# A minibinder against the C-terminal patch of a hydrogenase subunit D domain

A phenylalanine ends the target chain, and its ring lies beside a hydrophobic patch formed by two helices and bordered mostly by acidic side chains. The target is a bacterial F420-non-reducing hydrogenase iron-sulfur subunit D domain-containing protein, and the binder is a helical miniprotein of 87 residues. Nothing here has been assayed: the structures and all effects on binding are a model's predictions.

Target sequence: MSFTPDIRLFSCHYTAQQGCAGEGRELQELGFPENVRLSRVNCTGKLEEITLLKAFEDGADGVYVVGCPKDSCHNLQGSRRAAKRVEAVRQALGEMDVEPDRIRMYHLPRGLHPEFIDAAREMNQRIQEMGPGPF

Starting binder: NMSARERRIASIVRLLVAIIIILVMGKDPEMIRRLRRLVREARRGEFTRSSYNELVDIYNRIKDDITEEEKEFIEDKLDRIRRLLDQ

This is the structural model for those sequences.
């Protein structure tokens, strides 16, 4: 029986602007996987570790955050803060023998780029290989 | 098919891991070792009231250093673990 991952994505408005009005319909037309649930946030730098953990408890098999590129982001501190928090959760997962790669940070260009779709596909592949989450 | 015992063990493990992920972010190596031991005990079906009391002790030492939302999250899970132990 095939496993369809429950994957949660947190991204700011500007990174997910084109076709990411929260419903996902326009993203699906561009090839964005149906099983990746996008949550739009005002600033990824305000994502707290507890928010990421609650996604896992709510049934996510994988979680990822998309922020803007490190060297070209208007809100550079926000993207860096998000990456630091994602890394803290990754390390905590590893300490408890949960696959740390169930959570990832991506730094992608603003707008709807092939890399935005590719990141979702990469997460799908990785989580498919790991199997259902421990939560 | 999982037995009732196996389901209880799995439930305790899930709740414990959720709690511990928050607790280990402080990166105290001694505290992390204690928490890893508690998870191993739970996975072996050896999580007892004494294990629970140690977890509560660890939580009480750091609860003033975490947010109210984190405290509510942890305390909900602690209560659920206690109820499973009382079965």
């Amino acid at each position: 029986m095939s496993f369809t991952p429950d994957i949660r994505l947190f991204s700011c408005h500007y990174t997910a602007q084109q076709g990411c009005a929260g419903e996902g319909r326009e993203l699906q037309e561009l090839g964005f996987p149906e099983n990746v649930r996008l949550s739009r946030v005002n600033c990824t730098g305000k994502l707290e570790e507890i928010t990421l953990l609650k996604a896992f408890e709510d049934g996510a098999d994988g979680v990822y955050v998309v922020g803007c590129p490190k060297d070209s982001c208007h809100n550079l501190q926000g993207s860096r803060r998000a990456a630091k928090r994602v890394e803290a959760v990754r390390q905590a997962l590893g300490e408890m023998d949960v696959e740390p790669d169930r959570i990832r940070m991506y730094h992608l260009p603003r707008g709807l780029h092939p890399e935005f779709i590719d990141a979702a596909r990469e997460m799908n592949q990785r989580i498919q290989e790991m199997g259902p989450g421990p939560f | 098919n999982m037995s009732a015992r196996e389901r209880r063990i799995a439930s305790i493990v899930r709740l414990l891991v959720a709690i511990i992920i928050i607790l280990v972010m402080g990166k105290d190596p001694e505290m992390i070792r204690r928490l890893r031991r508690l998870v191993r005990e739970a996975r072996r079906g050896e999580f007892t009231r004494s294990s629970y009391n140690e977890l509560v002790d660890i939580y009480n030492r750091i609860k003033d250093d975490i947010t109210e939302e984190e405290k509510e999250f942890i305390e909900d899970k602690l209560d659920r673990i206690r109820r499973l132990l009382d079965q």

At the start, binder helix 1 lies across the patch, with R14 and V17 against target F135, I20 against target M96, and I21 among target L53, A92, L93 and F135. Helix 2 offers R36 and R43 to target D97, while helix 4 runs past target I50, K54 and E57. Mutations are always in the binder, and each mutant is made from and compared with the incumbent, the best design so far.

## The hydrophobic patch and its charged borders

The mutant combining I20→F, M25→W and E69→I is inferior by the score to the starting design. In the incumbent, I20 touches target M96, M25 lies among target E49, V89 and A92, and E69 forms a salt bridge with target K54 near target I50 and the like-charged E48. The mutant cannot be placed reliably. The larger rings may crowd the patch, or the charge pair may be missed, but neither cause is isolated.

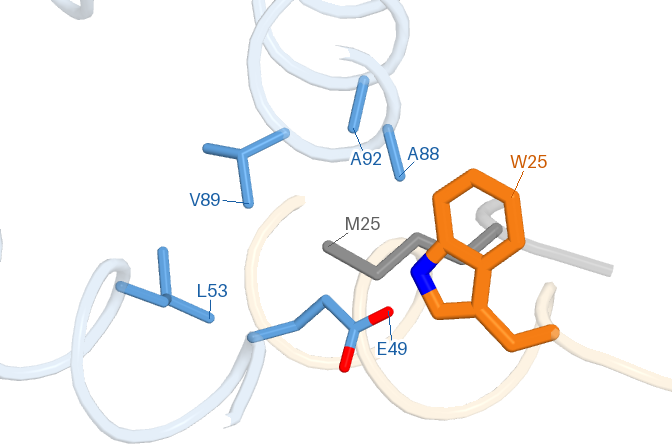
M25→W near target E49, L53, V89 and A92, with the old side chain gray, the new one orange and target residues blue. Throughout, dashed lines are the polar contacts of just the one model drawn; some don't hold up in repeat predictions, and the text doesn't count them.

D86→E leaves the score about where it was. Neither acid makes a lasting contact with the target from this end of helix 4, so the extra methylene presumably has nothing to act on.

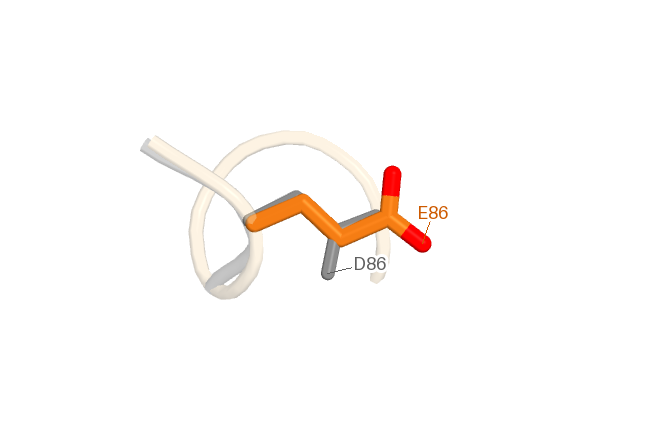
D86→E, with the old binder laid onto the new pose and no target residue near enough to draw.

Together, R36→K, E69→D and E70→D give a mutant that is inferior by the score. Binder R36 had a hydrogen bond to the backbone of target E95, a contact with M96 and a salt bridge with D97. Both glutamates rested on target I50, and E69 also paired with target K54. Each mutation keeps the charge but shortens the reach, which may matter, though the mutant's pose is too uncertain to show which contacts suffer.

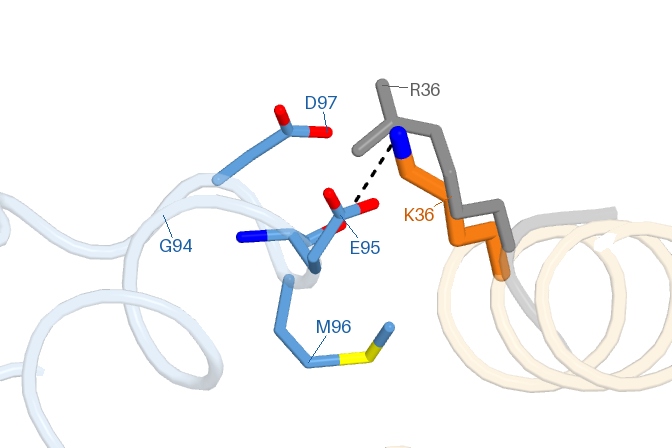
R36→K beside target G94, E95, M96 and D97.

With V24→M, the mutant is level with the incumbent. Valine touches target A92, whereas the longer methionine reaches target E95 and M96. Binder V39 also meets target M96, but M25 leaves target A92 and R36 loses its salt bridge to target D97. The gains and losses appear to cancel, and the starting design stays.

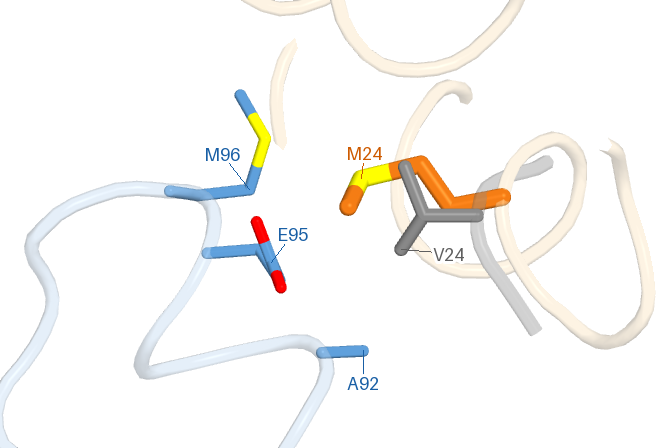
V24→M with target A92, E95 and M96.

The combination of N53→D, E70→D and K77→H is superior by the score and becomes the incumbent. Binder position 53 has no steady contact before or after. Position 70 lets go of target I50, and position 77 gives up its packing and salt bridge with target E57.

The pose also shifts. Binder L15 meets target E57, A18 settles on target L53, and V17 moves from target F135 to M96, while I20 leaves target M96 and I21 leaves target L53. Releasing helix 4 may let helix 1 find a better seat, but no single mutation can take the credit.

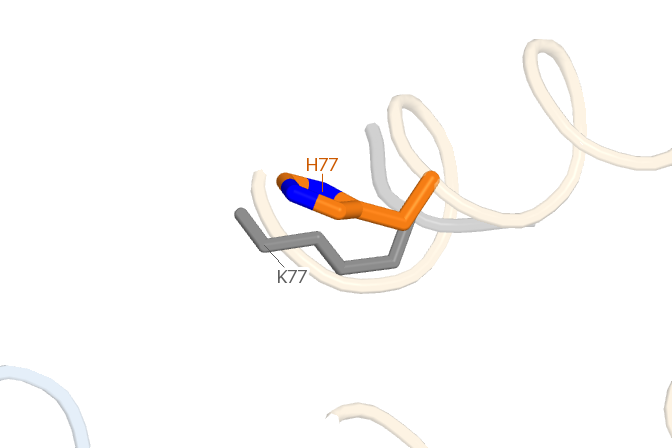
K77→H, with the old binder laid onto the new pose and no target residue within drawing distance.

## The E95 edge and the middle of helix 1

R36→G is far inferior by the score. In the shifted pose, R36 concentrates on target E95, lying against it, hydrogen bonding to its backbone and pairing with its carboxylate. Glycine offers none of these side-chain contacts, and no dependable pose emerges. The lost contacts are a plausible cause, as is glycine's tendency to loosen a helix.

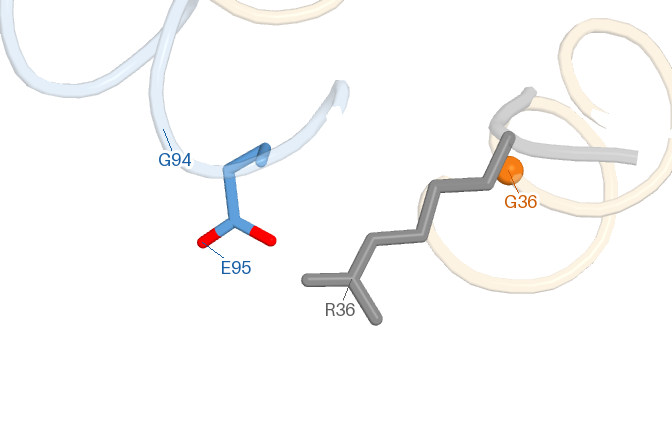
R36→G next to target G94 and E95.

By the score, L15→I is far inferior to the incumbent. The leucine lies against target L53, K54 and E57, and the mutant has no trustworthy placement. Isoleucine is the same size but branches closer to the backbone, which this particular incumbent may accommodate poorly. The contacts alone do not explain so large a drop.

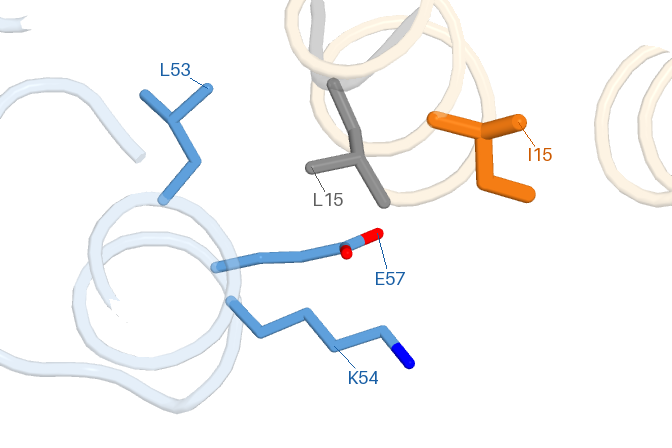
L15→I, with the mutant laid onto the earlier design's pose beside target L53, K54 and E57.

I19→L is far superior by the score and is carried forward. The isoleucine touches target I50 and L53, while the leucine in this mutant keeps only L53, and binder R14 gains a contact with target P134. So modest a change in contacts does not account for the size of the gain. Leucine favors helices more than isoleucine does, and its shape may let helix 1 lie more comfortably over target L53.

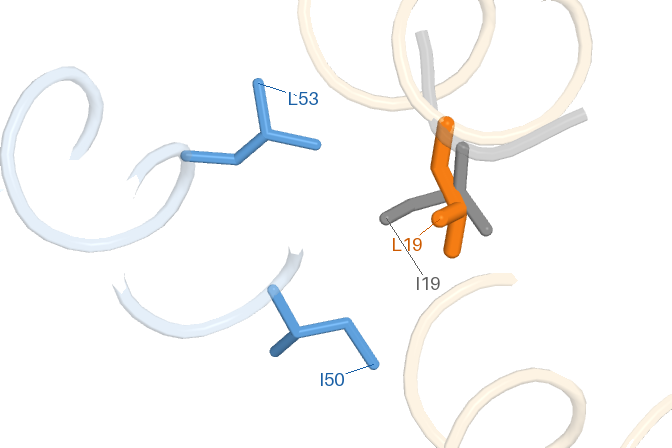
I19→L with target I50 and L53.

The L15→F mutant ties with the new incumbent and is not kept. L15 now sits between target E57 and F135, and phenylalanine holds those contacts while adding target F56. Binder R14 also reaches target M96, and H77 leans on target E57. There seems to be room for a ring here, but filling it brings no predicted gain in binding.

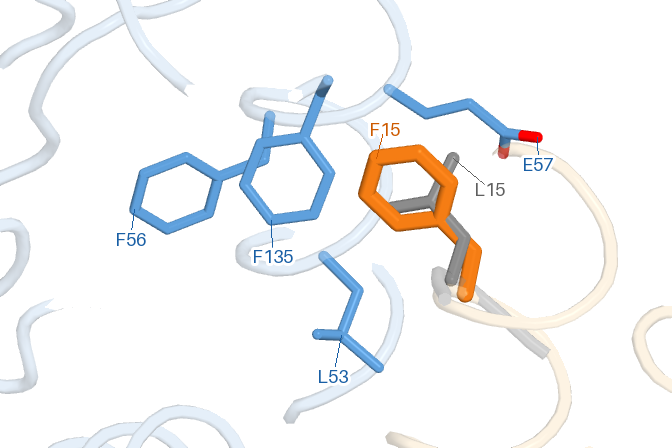
L15→F among target L53, F56, E57 and F135.

R14→L proves superior by the score and joins the incumbent. Arginine already lies against target P134 and F135; leucine keeps both and adds target M96, while binder R43 gains a hydrogen bond to that methionine's backbone. This corner of the target is largely nonpolar, so a compact hydrocarbon probably suits it better than a long side chain carrying a charge.

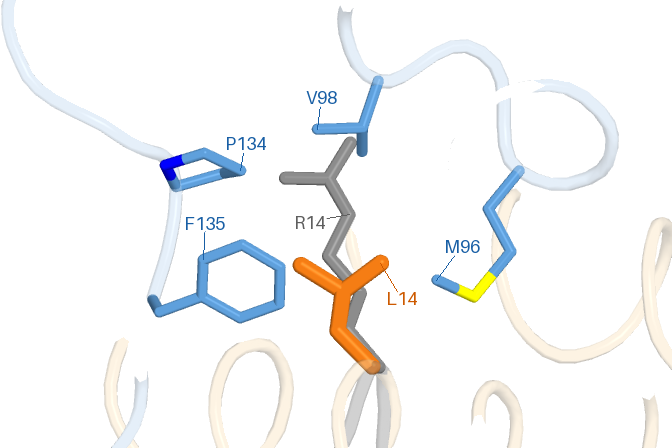
R14→L among target M96, V98, P134 and F135.

## The rim around target E57, I50 and E95

Restoring lysine with H77→K makes no real difference to the score, so histidine stays. A hydrogen bond to target E57 becomes a salt bridge, but binder D76 now sits close to the same glutamate. That repulsion may offset the added attraction.

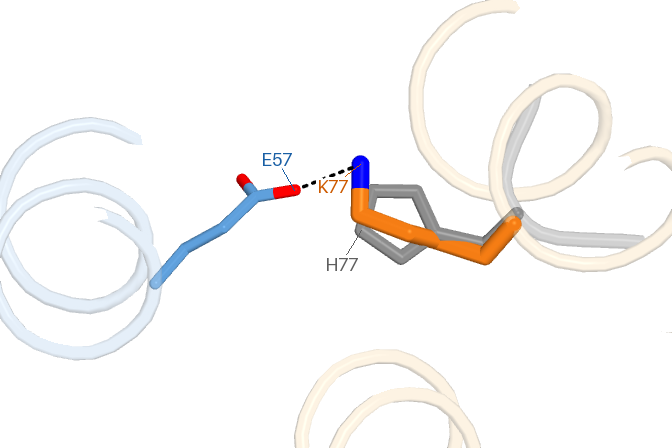
H77→K beside target E57.

E69→L scores on a par with the incumbent. The glutamate rests against target I50, whereas leucine only grazes I50 and nearby E48. A hydrophobic side chain helps mainly when it buries surface, and this one appears to bury little.

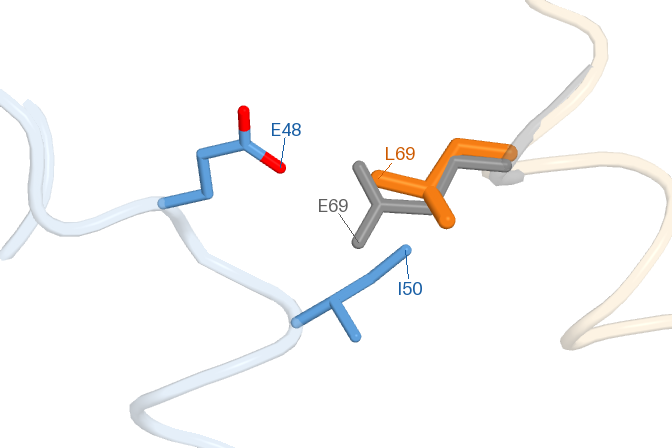
E69→L near target E48 and I50.

The score is essentially unchanged by I32→E. Isoleucine just brushes target E95, and glutamate puts a like charge beside it, while binder R36 loses its hydrogen bond to the E95 backbone. Both changes look unfavorable, so the contacts do not explain the tie, though water may screen the charges at this edge.

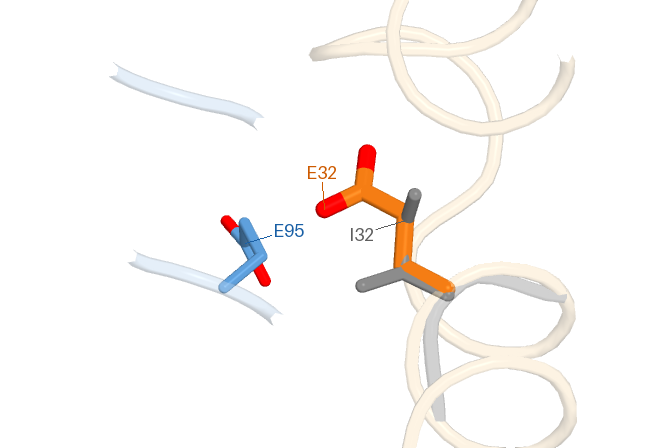
I32→E beside target E95.

L15→I, made this time on an incumbent carrying L14 and L19, is neither superior nor inferior by the score. Isoleucine keeps the contacts with target E57 and F135 and adds F56, and binder H77 comes to rest against target E57. The same mutation was very costly before I19→L and R14→L, which suggests that tolerance at position 15 depends on how its neighbors seat the helix. Leucine is retained.

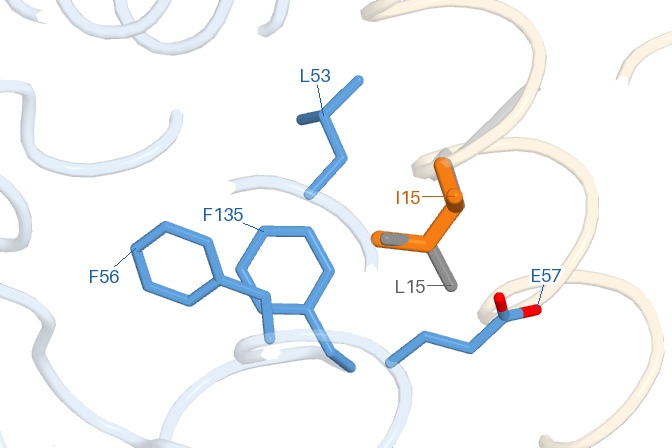
L15→I among target L53, F56, E57 and F135.

R43→N comes out even with the incumbent. The shorter asparagine gives up the hydrogen bond to the backbone of target M96 and finds no lasting replacement. That bond seems to add little to predicted binding, so it is unlikely to be the main reason R14→L helped.

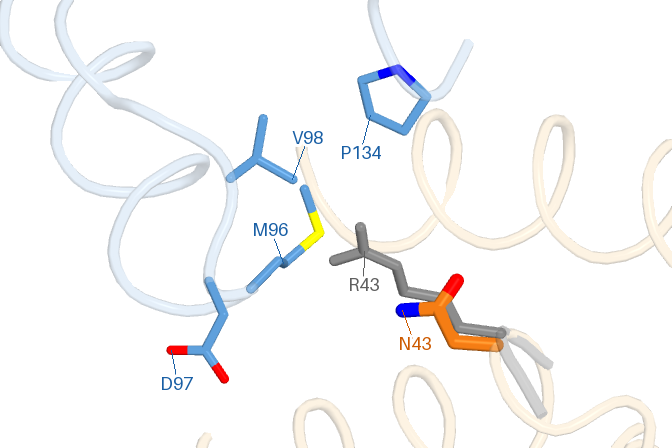
R43→N near target M96, D97, V98 and P134.

With R80→M, the score holds about steady. A salt bridge to target E57 dwindles to a glancing touch, and binder R36 loses its hydrogen bond to the backbone of target E95. Exposed charge pairs often yield little net energy because water solvates both partners well, which may be the case here.

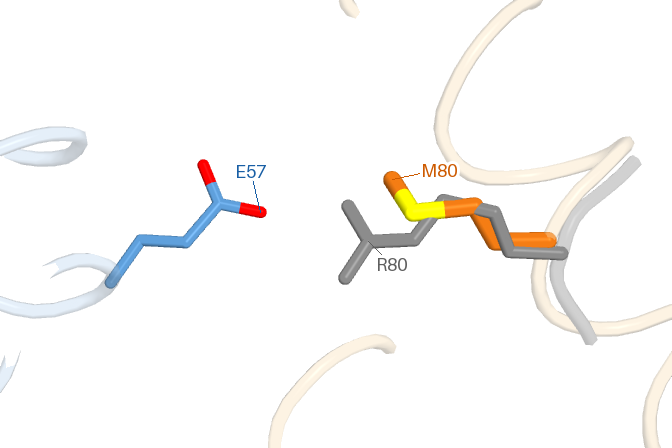
R80→M beside target E57.

R36→K, made alone, matches the incumbent and is not adopted. Lysine trades the hydrogen bond to the backbone of target E95 for packing and a salt bridge with the same residue. Set beside the glycine result, this suggests that a long, basic, helix-compatible side chain matters more than that particular bond. It does not clear lysine in the earlier triple mutant, which began from a different pose.

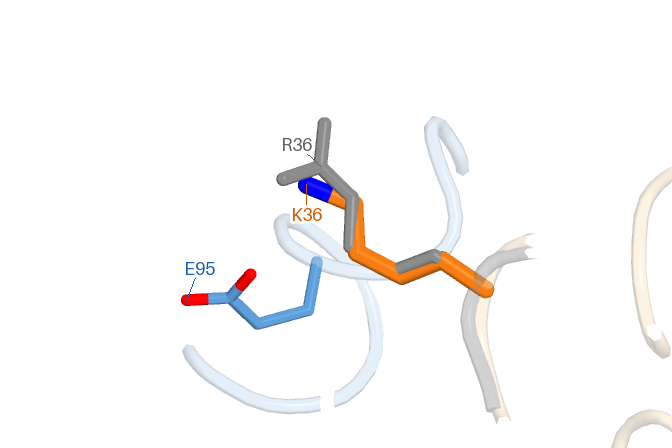
R36→K beside target E95.

## The target's chain end and the floor of the patch

S11→K is about equal to the incumbent by the score. Serine touches target F135 and hydrogen bonds to its backbone, while lysine keeps only the touch. The bond may be dispensable, or a positive charge near the end of the target chain may compensate for it.

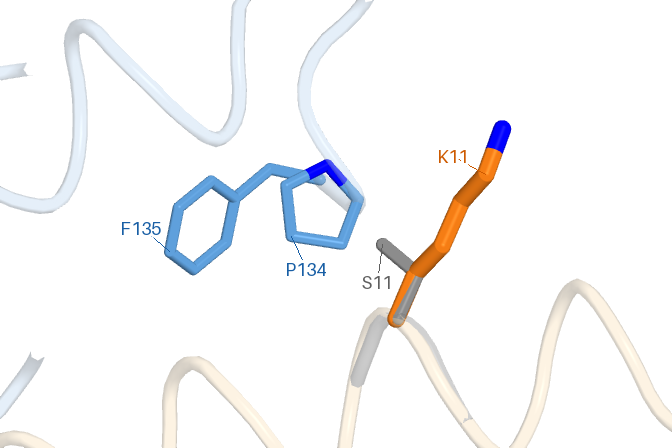
S11→K with target P134 and F135.

The mutant bearing S11→T, A18→Y and F73→V is far inferior by the score. T11 stays against target F135 without the hydrogen bond. A18 sits on target L53 and M96, and tyrosine extends from there to target A92 and L93. V73 keeps target I50 but loses K54, while binder M25 leaves target Q91 and E69 leaves target I50.

A bulky tyrosine in the middle of the interface may prop the two surfaces apart despite its added contacts. Losing the ring at position 73 could also be responsible, as neither mutation is tested alone.

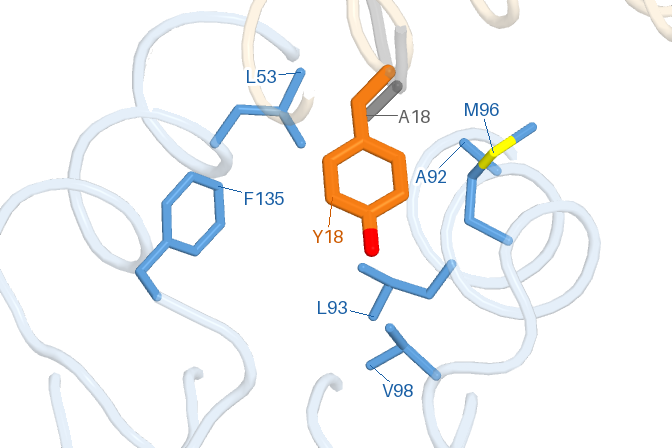
A18→Y among target L53, A92, L93, M96, V98 and F135.

## The interface as a whole

The best design carries R14→L, I19→L, N53→D, E70→D and K77→H. It is far superior by the score to the starting binder, and its interface is predicted with confidence.

Final binder: NMSARERRIASIVLLLVALIIILVMGKDPEMIRRLRRLVREARRGEFTRSSYDELVDIYNRIKDDITEEDKEFIEDHLDRIRRLLDQ

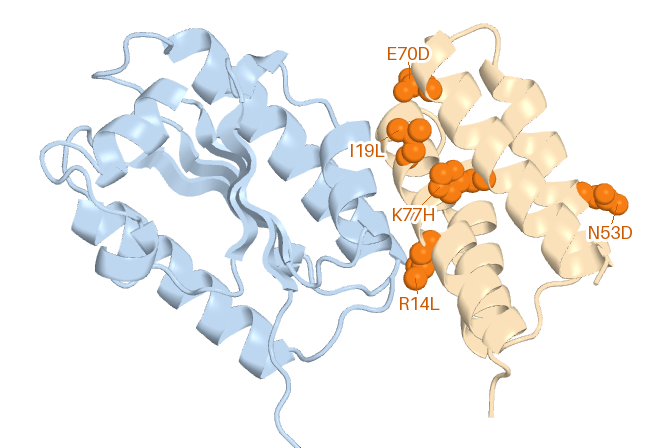
The whole final complex, with the target pale blue, the binder pale orange and side chains that differ from the start as orange spheres.

The predictions favor a hydrophobic face on helix 1 that fits the patch closely. The clearest preferences are leucine at binder position 14, against target M96, P134 and F135, and leucine at 19, which meets target I50 and L53 in the final complex. Binder V17, A18, I21 and I22 extend this face across target M96 and toward A92, and F73 covers target I50 and K54, though none of these is mutated alone. With L14 and L19 in place, position 15 accepts leucine or isoleucine, and phenylalanine is tolerated with L19 alone.

At the rim, the predictions favor arginine or lysine at binder position 36, facing target E95, and are largely indifferent to the single mutations tried at 11, 32, 43, 69, 77 and 80. They argue against glycine at 36, against enlarging A18 while shrinking F73, and against assuming that leucine and isoleucine are interchangeable. On this target, predicted binding responds more to the shape of the central side chains than to an extra salt bridge at the edge.